# Supplementary Note: Side-Chain Swaps at the Helical Face of an AFG1/ZapE Family ATPase

The target is an AFG1/ZapE family ATPase from Fastidiosibacteraceae, shown as a sequence that may be one domain of the protein. The binder is a 74-residue minibinder.

Target sequence: MQVSKILENIRSNSESKATELCEKHNIEFRFKCQKCVEEHKAHELHEAKLEKRIKDSGLAKRQLQANFENFNSSQAPEQYEACKNFADNWEQVFTHGQSMLMIGGVGAGKTHLASSIANQVMAKHYAHVKYTTFMMLTFAMRDAQNLNQSLIGAMNQFTRSELLVIDEIGVKGSTEYEFNLLNGILDARYSELLPTILITNANWNQLVSMIGYRAISRFTEAGKSLKFDNEDYRKILAGGAA

Starting binder sequence: MTAEEFIEEIKEALRKNDFSRYYEMYEKLEDFSEEELEEIFEEVEELINKGGLSDYGVLFLVAIYLAVSAFLRR

Here is the predicted structure of the unmutated complex.
């Protein structure tokens, strides 16, 4: 009786579900294509890992929508190409600790391109990305004691990410003490060959005044400087070289 | 200068809430041995963990911590 009942249940399921063909994998199945099940599980793991990177990145919703396809590259063609190459060659960039400096006026597309890089390297490489404004970085350090957080732990989110993007450097109200912190972070990352993207509306002379020639020299040695339209960095460099 | 003198300079900056000499102190880190840098690093960690730092004292100590860490990795 128990064996016949088991067999009856098996037959009933078999008769109610004819064999089907998985068109994707060309596999006959009765309940589920095993390869489809395995692919669904792999996709869920991929999505969970990517979601974690995005959550930890500090990128806002508007920034997460940025990509190279929705940037008007005719506005800044050389800068677009340099940023695209940085993202497309991420493994070489990461291995060599290549960095990038974006200088220029407000609204020139710097944050969009940096966000496009971040989004691409998270999606393709699961890179640990951290995006912050300079002001928010300094607040995170100062507030750690008030929030019962480890100061070293708060600092590590900026010094250990595989890509760090620091936006809005030189915003009004920054002090030499805050720039000393920035120099410490840049030095630590340089020593560990960790890529950093710096974004500022300041011109070259203002940037040198804020963070010093030595920090810029090390940074330029490890990376590339891009000038956006409001302050033509290429024009400034050509004049200095002349 | 000795590691002990450098550590005292850190403590003096914190007492005075005056961090204007950060860059000069950073330059001196080149002159310390690995063992001296380890001594400075341990003291800086203790100062960080002790807490009670002013806003600018936090920034200063984190910057020093990062600088010493970078020199130790050389």
């Amino acid at each position: 009786m128990q064996v016949s009942k088991i067999l009856e249940n098996i037959r009933s399921n078999s008769e109610s579900k004819a064999t089907e063909l998985c068109e994707k994998h060309n596999i006959e199945f009765r309940f589920k294509c095993q390869k489809c099940v395995e692919e669904h599980k792999a996709h869920e793991l991929h999505e969970a890992k990517l979601e974690k990177r995005i959550k930890d990145s500090g990128l806002a919703k508007r920034q997460l929508q940025a990509n190279f396809e929705n940037f008007n590259s005719s506005q800044a063609p050389e800068q677009y190409e340099a940023c695209k190459n940085f993202a497309d060659n991420w493994e070489q960039v990461f291995t060599h600790g290549q960095s990038m400096l974006m200088i220029g006026g407000v609204g020139a597309g710097k944050t969009h391109l940096a966000s496009s890089i971040a989004n691409q390297v998270m999606a393709k490489h699961y890179a640990h990305v951290k995006y912050t404004t300079f002001m928010m970085l300094t607040f995170a350090m100062r507030d750690a004691q008030n929030l019962n957080q480890s100061l070293i732990g708060a600092m590590n989110q900026f010094t250990r990410s595989e890509l760090l993007v620091i936006d809005e450097i030189g915003v009004k109200g920054s002090t030499e003490y805050e720039f000393n912190l920035l120099n410490g972070i840049l030095d630590a990352r340089y020593s560990e060959l960790l890529p950093t993207i710096l974004i500022t509306n300041a011109n070259w002379n203002q940037l040198v005044s804020m963070i010093g020639y030595r920090a810029i020299s090390r940074f330029t040695e490890a990376g590339k400087s891009l000038k956006f339209d409001n302050e033509d960095y290429r024009k400034i460099l050509a004049g200095g070289a002349a | 200068m000795t590691a002990e003198e450098f550590i005292e300079e850190i403590k003096e900056a914190l007492r005075k809430n005056d961090f204007s000499r950060y860059y000069e102190m950073y330059e001196k880190l080149e002159d310390f041995s690995e063992e001296e840098l380890e001594e400075i690093f341990e003291e800086v960690e203790e100062l960080i963990n002790k807490g009670g730092l002013s806003d600018y004292g936090v920034l200063f100590l984190v910057a020093i911590y990062l600088a010493v860490s970078a020199f130790l990795r050389r």

Nothing here has been measured: the structures and the effects of the swaps are all computed, and whether any of these designs binds is unknown.

The target site is built from helices. Its middle is largely greasy, with L151, I152, M155, L181 and I185. Around this lie polar and charged residues, including R142, Q145, N180, D187, E192 and R214, along with the aromatic Y177. In the starting model, binder helix 4 covers the greasy middle with V58, L59, V62, Y65 and L66. Binder helix 2 brings Y22 to N180 and Y26 to D187, while the loop residue L53 forms a backbone hydrogen bond to Q145. Each mutant below is compared with the working design, the best one so far.

## Helix 2 and the first turns of helix 4

The first mutant combines Y to E at position 23 with D to Q at position 55. Predicted binding is reduced, and the working design stays as it was. Beforehand, binder Y23 makes only light contact with target R214, and binder D55 sits against target R142. The model settles on no reliable pose for the mutant, so its new contacts cannot be read. Replacing D55 removes a negative charge beside R142, a plausible part of the loss, but the two swaps are not separated.

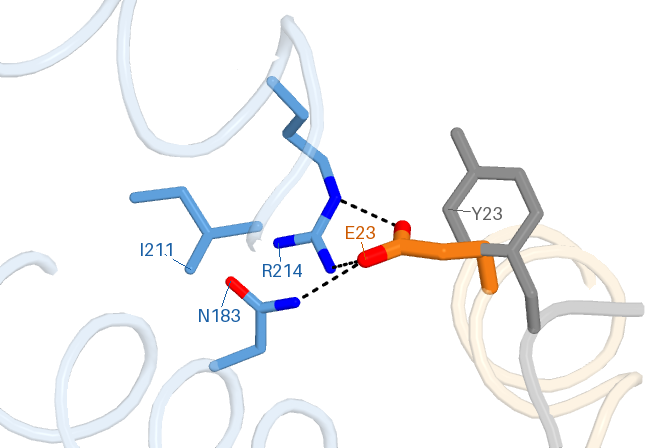
Close-up of Y to E at position 23, with the old side chain in gray, the new one in orange and target residues N183, I211 and R214 in blue. In every panel, a dashed line is a polar contact in that particular model; the text goes by what most predictions agree on, which may be fewer bonds.

Next come Y to H at position 22 and V to F at position 58. Together they are predicted to be strongly deleterious, and neither is kept. In the working design, Y22 rests on target N180, and V58 fits among M141, Q145 and L151. No trustworthy pose emerges for the mutant. The larger F may be too bulky for the place V58 fills, though H22 could equally be responsible.

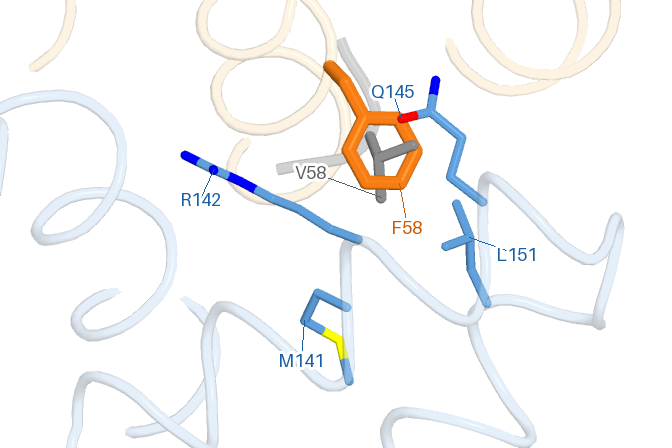
Close-up of V to F at position 58, with target residues M141, R142, Q145 and L151.

## The middle of helix 4

Another mutant carries V to H at position 58 and V to E at position 62. Predicted binding is greatly reduced, so the working design is unchanged. Both valines face greasy target residues: V58 meets M141 and L151, and V62 meets L151, M155 and L181. The mutant's pose is again too uncertain to interpret. Putting a polar ring and a negative charge against such surfaces probably costs more than it returns, but the share of each swap is unknown.

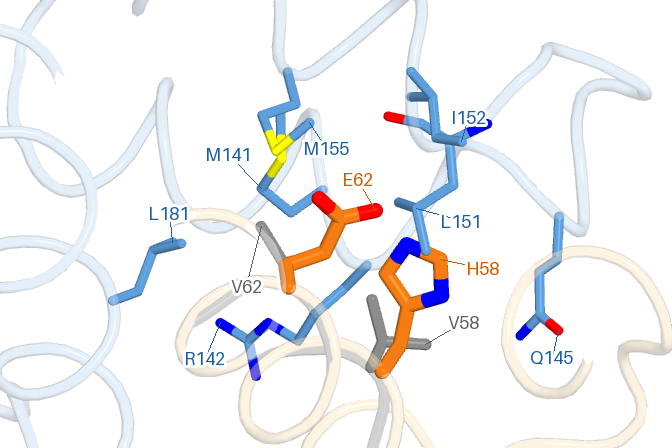
V to H at position 58 and V to E at position 62, laid onto the earlier design's pose, with target residues M141, R142, Q145, L151, I152, M155 and L181.

V to A at position 62 is tested alone. It is predicted to be beneficial and becomes part of the working design. V62 touches L151, M155 and L181, whereas A62 keeps only M155. The gain therefore comes despite fewer contacts at this residue; a smaller side chain may simply suit this closely packed spot better.

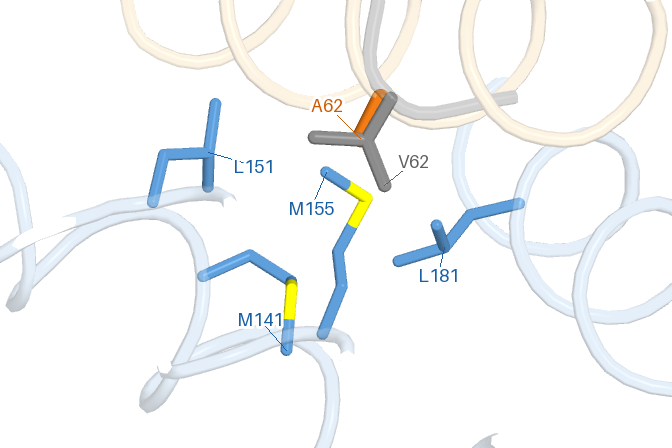
Close-up of V to A at position 62, with target residues M141, L151, M155 and L181.

With Y to F at position 56, also made alone, predicted binding is essentially unchanged, and Y56 is retained. The ring stays against target Y177 and also reaches T175. Only the hydroxyl is removed, which suggests that this group contributes little here.

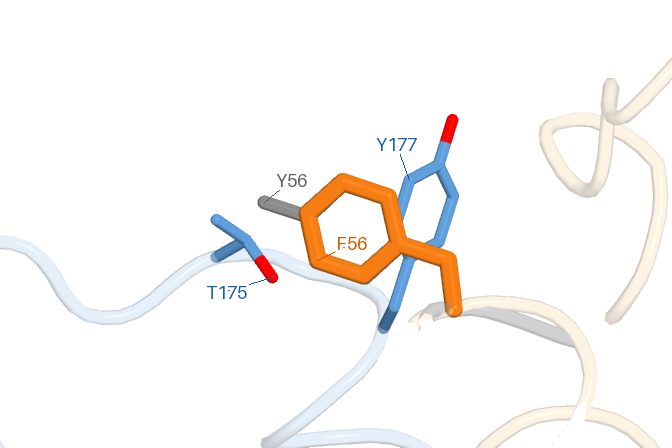
Close-up of Y to F at position 56, with target residues T175 and Y177.

## Both ends of helix 4, and its greasy face

D to M at position 55 is paired with A to I at position 70. The pair is predicted to be deleterious and is not carried forward. D55 forms a salt bridge with target R142; M55 still touches R142 but cannot pair with its charge. At the other end, A70 has slight contact with S191, while I70 leans on D187 and A188. Elsewhere, V58 loses Q145 and A63 loses N180. The missing salt bridge is a likely contributor, although I70 may also play a part.

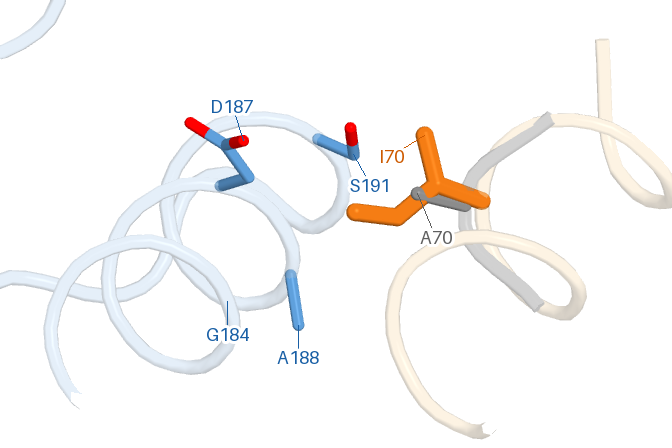
Close-up of A to I at position 70, with target residues G184, D187, A188 and S191.

R to H at position 73 is a single swap near the binder's C-terminus. It is predicted to be neutral, and R73 stays. R73 has a salt bridge with target E192 but also lies near the like-charged R160. H73 gives up the salt bridge and only grazes S191 and E192, while binder I48 gains contact with I152. Relief from the nearby positive charge may offset the lost attraction.

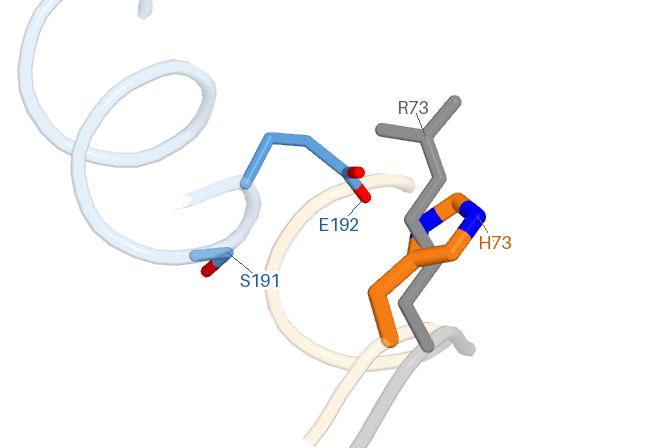
Close-up of R to H at position 73, with target residues S191 and E192.

Y to F at position 65 and L to F at position 66 are made together. Predicted binding is reduced, and both original residues remain. F65 keeps its neighbors I152 and M155. F66 holds all of L66's contacts and adds L181 and A188, and I48 also gains partners, while V58 loses Q145. With more contacts gained than lost, the contacts do not explain the result.

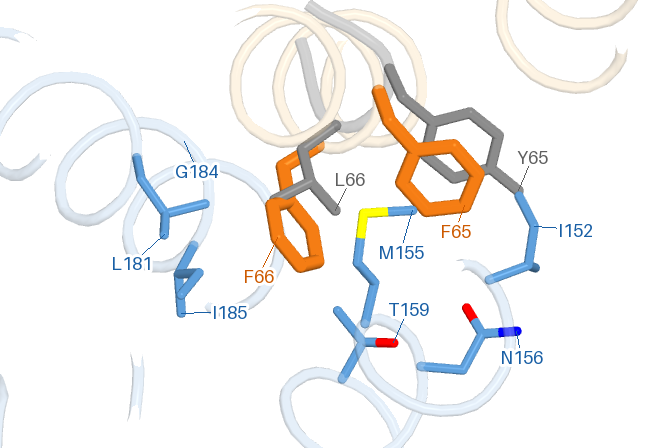
Close-up of Y to F at position 65 and L to F at position 66, with target residues I152, M155, N156, T159, L181, G184 and I185.

## The polar rim

One mutant joins Y to F at position 26 with L to N at position 53. It is predicted to be deleterious, leaving the working design as it was. Y26 hydrogen-bonds to target D187; F26 only packs against D187 and R214. N53 preserves the backbone hydrogen bond to Q145 and adds one from its side chain. Losing the hydroxyl's bond to an acidic residue is the likelier cause, but the swaps are not tested apart.

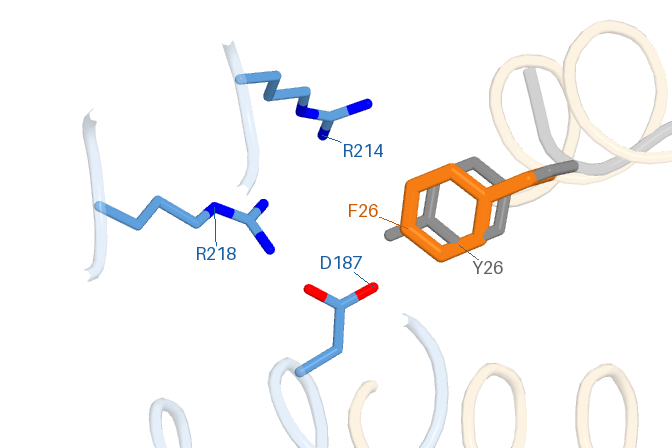
Close-up of Y to F at position 26, with target residues D187, R214 and R218.

Y to D at position 56 is combined with A to T at position 67. Predicted binding is improved, and both swaps enter the working design. D56 still rests on Y177, as Y56 did. A67 has no steady target contact, but T67 hydrogen-bonds to D187. Binder E30 also gains a salt bridge with R214, and L66 reaches A188. The new T67 bond may help, though D56 cannot be ruled out as the source.

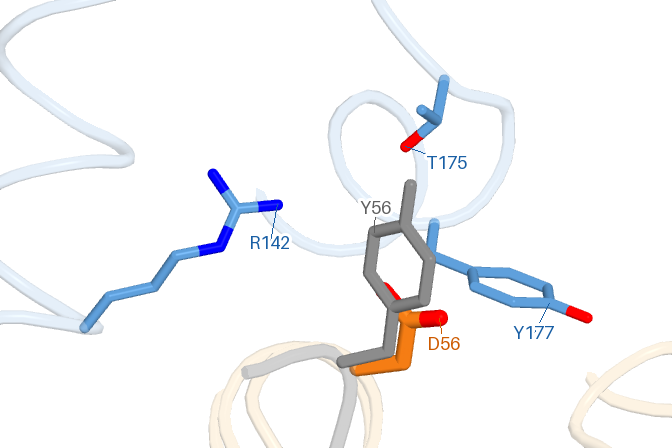
Close-up of Y to D at position 56, with target residues R142, T175 and Y177.

## Helix 4 and helix 2 revisited

A to V at position 62 appears with Y to I at position 65. Predicted binding drops sharply, and neither swap is adopted. A62 touches M155, and Y65 covers I152 and M155. The mutant has no dependable pose, so its contacts say nothing of the cause. Loss of Y65's aromatic ring is one possibility; the added bulk at position 62 is another.

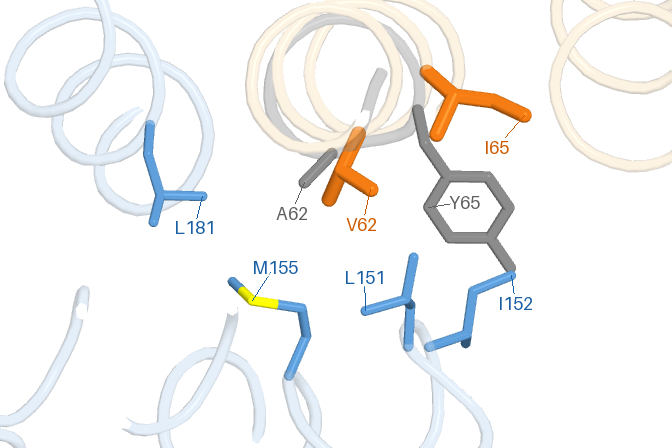
Close-up of A to V at position 62 and Y to I at position 65, with target residues L151, I152, M155 and L181.

On helix 2, Y to Q at position 23 is joined by E to M at position 30. The pair is predicted to be beneficial, and both are carried forward. Y23's hydrogen bond to N183 gives way to one from Q23 to N180. E30 loses its salt bridge with R214, and M30 has only faint contact there. One bond is exchanged and a charge pair disappears, so the contacts do not account for the gain.

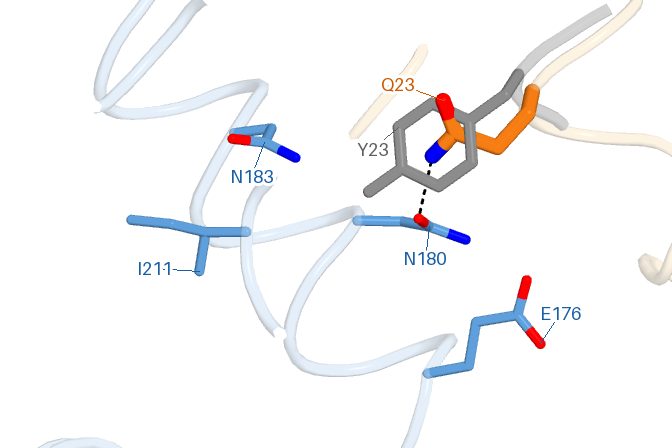
Close-up of Y to Q at position 23, with target residues E176, N180, N183 and I211.

V to S at position 58 and L to M at position 66 form the next pair. Predicted binding is reduced, and V58 and L66 stay. V58 packs on M141 and L151; S58 merely brushes Q145 and L151. M66 keeps M155, G184 and I185, gaining T159 but losing A188. The backbone bond from G52 to Q145 also goes, as does A63's contact with N180. Small, polar S58 is probably a poor match for the greasy patch, but M66 may share the blame.

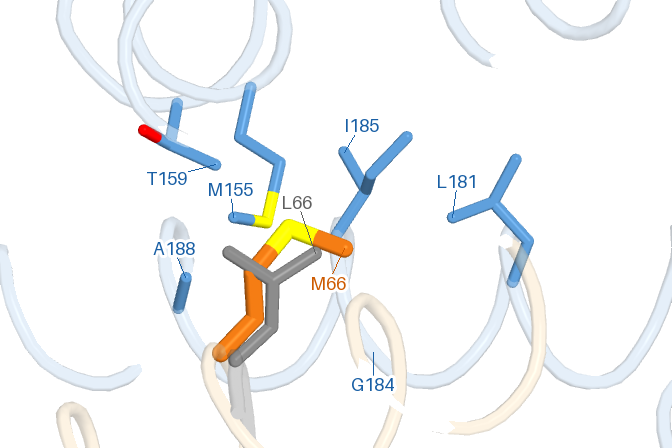
Close-up of L to M at position 66, with target residues M155, T159, L181, G184, I185 and A188.

## Away from the contact face, and back to the rim

F to M at position 32 and I to L at position 64 change residues without steady target contacts. Together they are predicted to be beneficial, and both join the working design. The new side chains do not touch the target steadily either. The one gain is a backbone hydrogen bond from binder F19 to Y177. Any benefit must be largely indirect, and the contacts do not show how it arises.

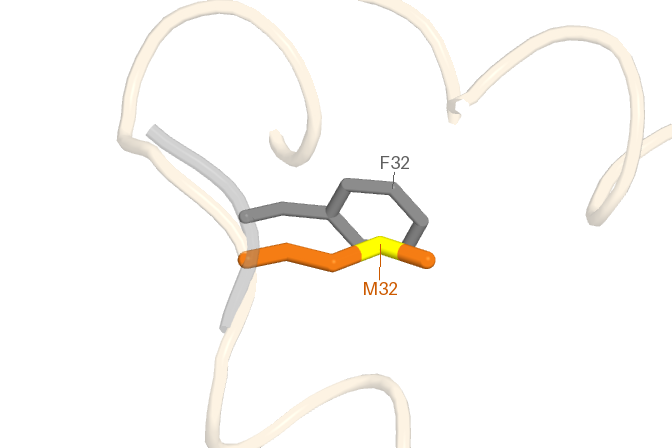
Close-up of F to M at position 32, where no target residue is close enough to be drawn.

Y to E at position 22 comes with R to P at position 73. The pair is predicted to be strongly deleterious, and the working design is kept. E22 still packs on N180 and even hydrogen-bonds to it, but P73 loses R73's contact and salt bridge with E192. Hydrogen bonds from F19 to Y177, Q23 to N180 and Y26 to D187 vanish too. Losing Y22's aromatic ring may loosen this side of the interface, though P73 could also be to blame.

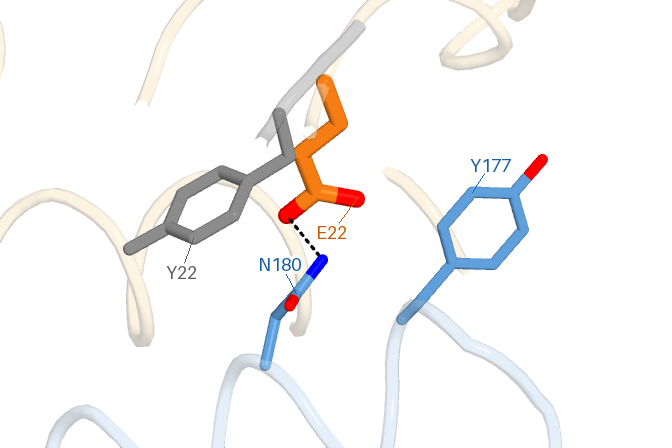
Close-up of Y to E at position 22, with target residues Y177 and N180.

## The complete interface

The best design overall carries Q23, M30, M32, D56, A62, L64 and T67. Its predicted binding is far better than the starting design's, and its modelled pose is confident.

Final binder sequence: MTAEEFIEEIKEALRKNDFSRYQEMYEKLMDMSEEELEEIFEEVEELINKGGLSDDGVLFLAALYLTVSAFLRR

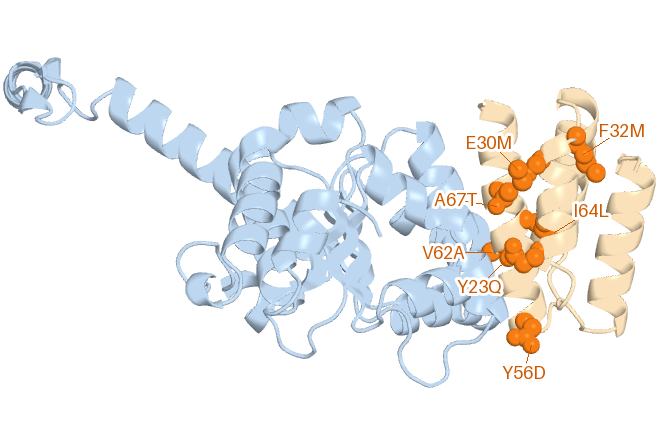
The whole final complex, with the target in pale blue, the binder in pale orange and the side chains that differ from the start as orange spheres.

## What this target wants from a binder

The predictions favor a helix that lays fitted, mostly greasy side chains over M141, L151, I152, M155 and I185. V suits position 58: F, H and S all accompany losses, though always alongside another swap. Position 62 favors small A, the one gain here isolated by a single swap. Y at 65 and L at 66 look worth keeping, with less certainty because their alternatives were tested only in pairs.

Around the rim, matched polarity matters. The predictions favor D55 facing R142, Y26 bonding to D187, and Y22 resting on N180. T67 adds a bond to D187, and Q23 one to N180, within pairs that improve the prediction. Position 56 tolerates F and accepts D, while R73 can become H without a predicted penalty. The loop's backbone bonds to Q145 are also worth preserving.

What to avoid is charge or strong polarity against the greasy middle, and extra bulk where the fit is already close. Contact counting alone is a poor guide: A62 improves the prediction with fewer contacts, and the F65 and F66 pair weakens it with more.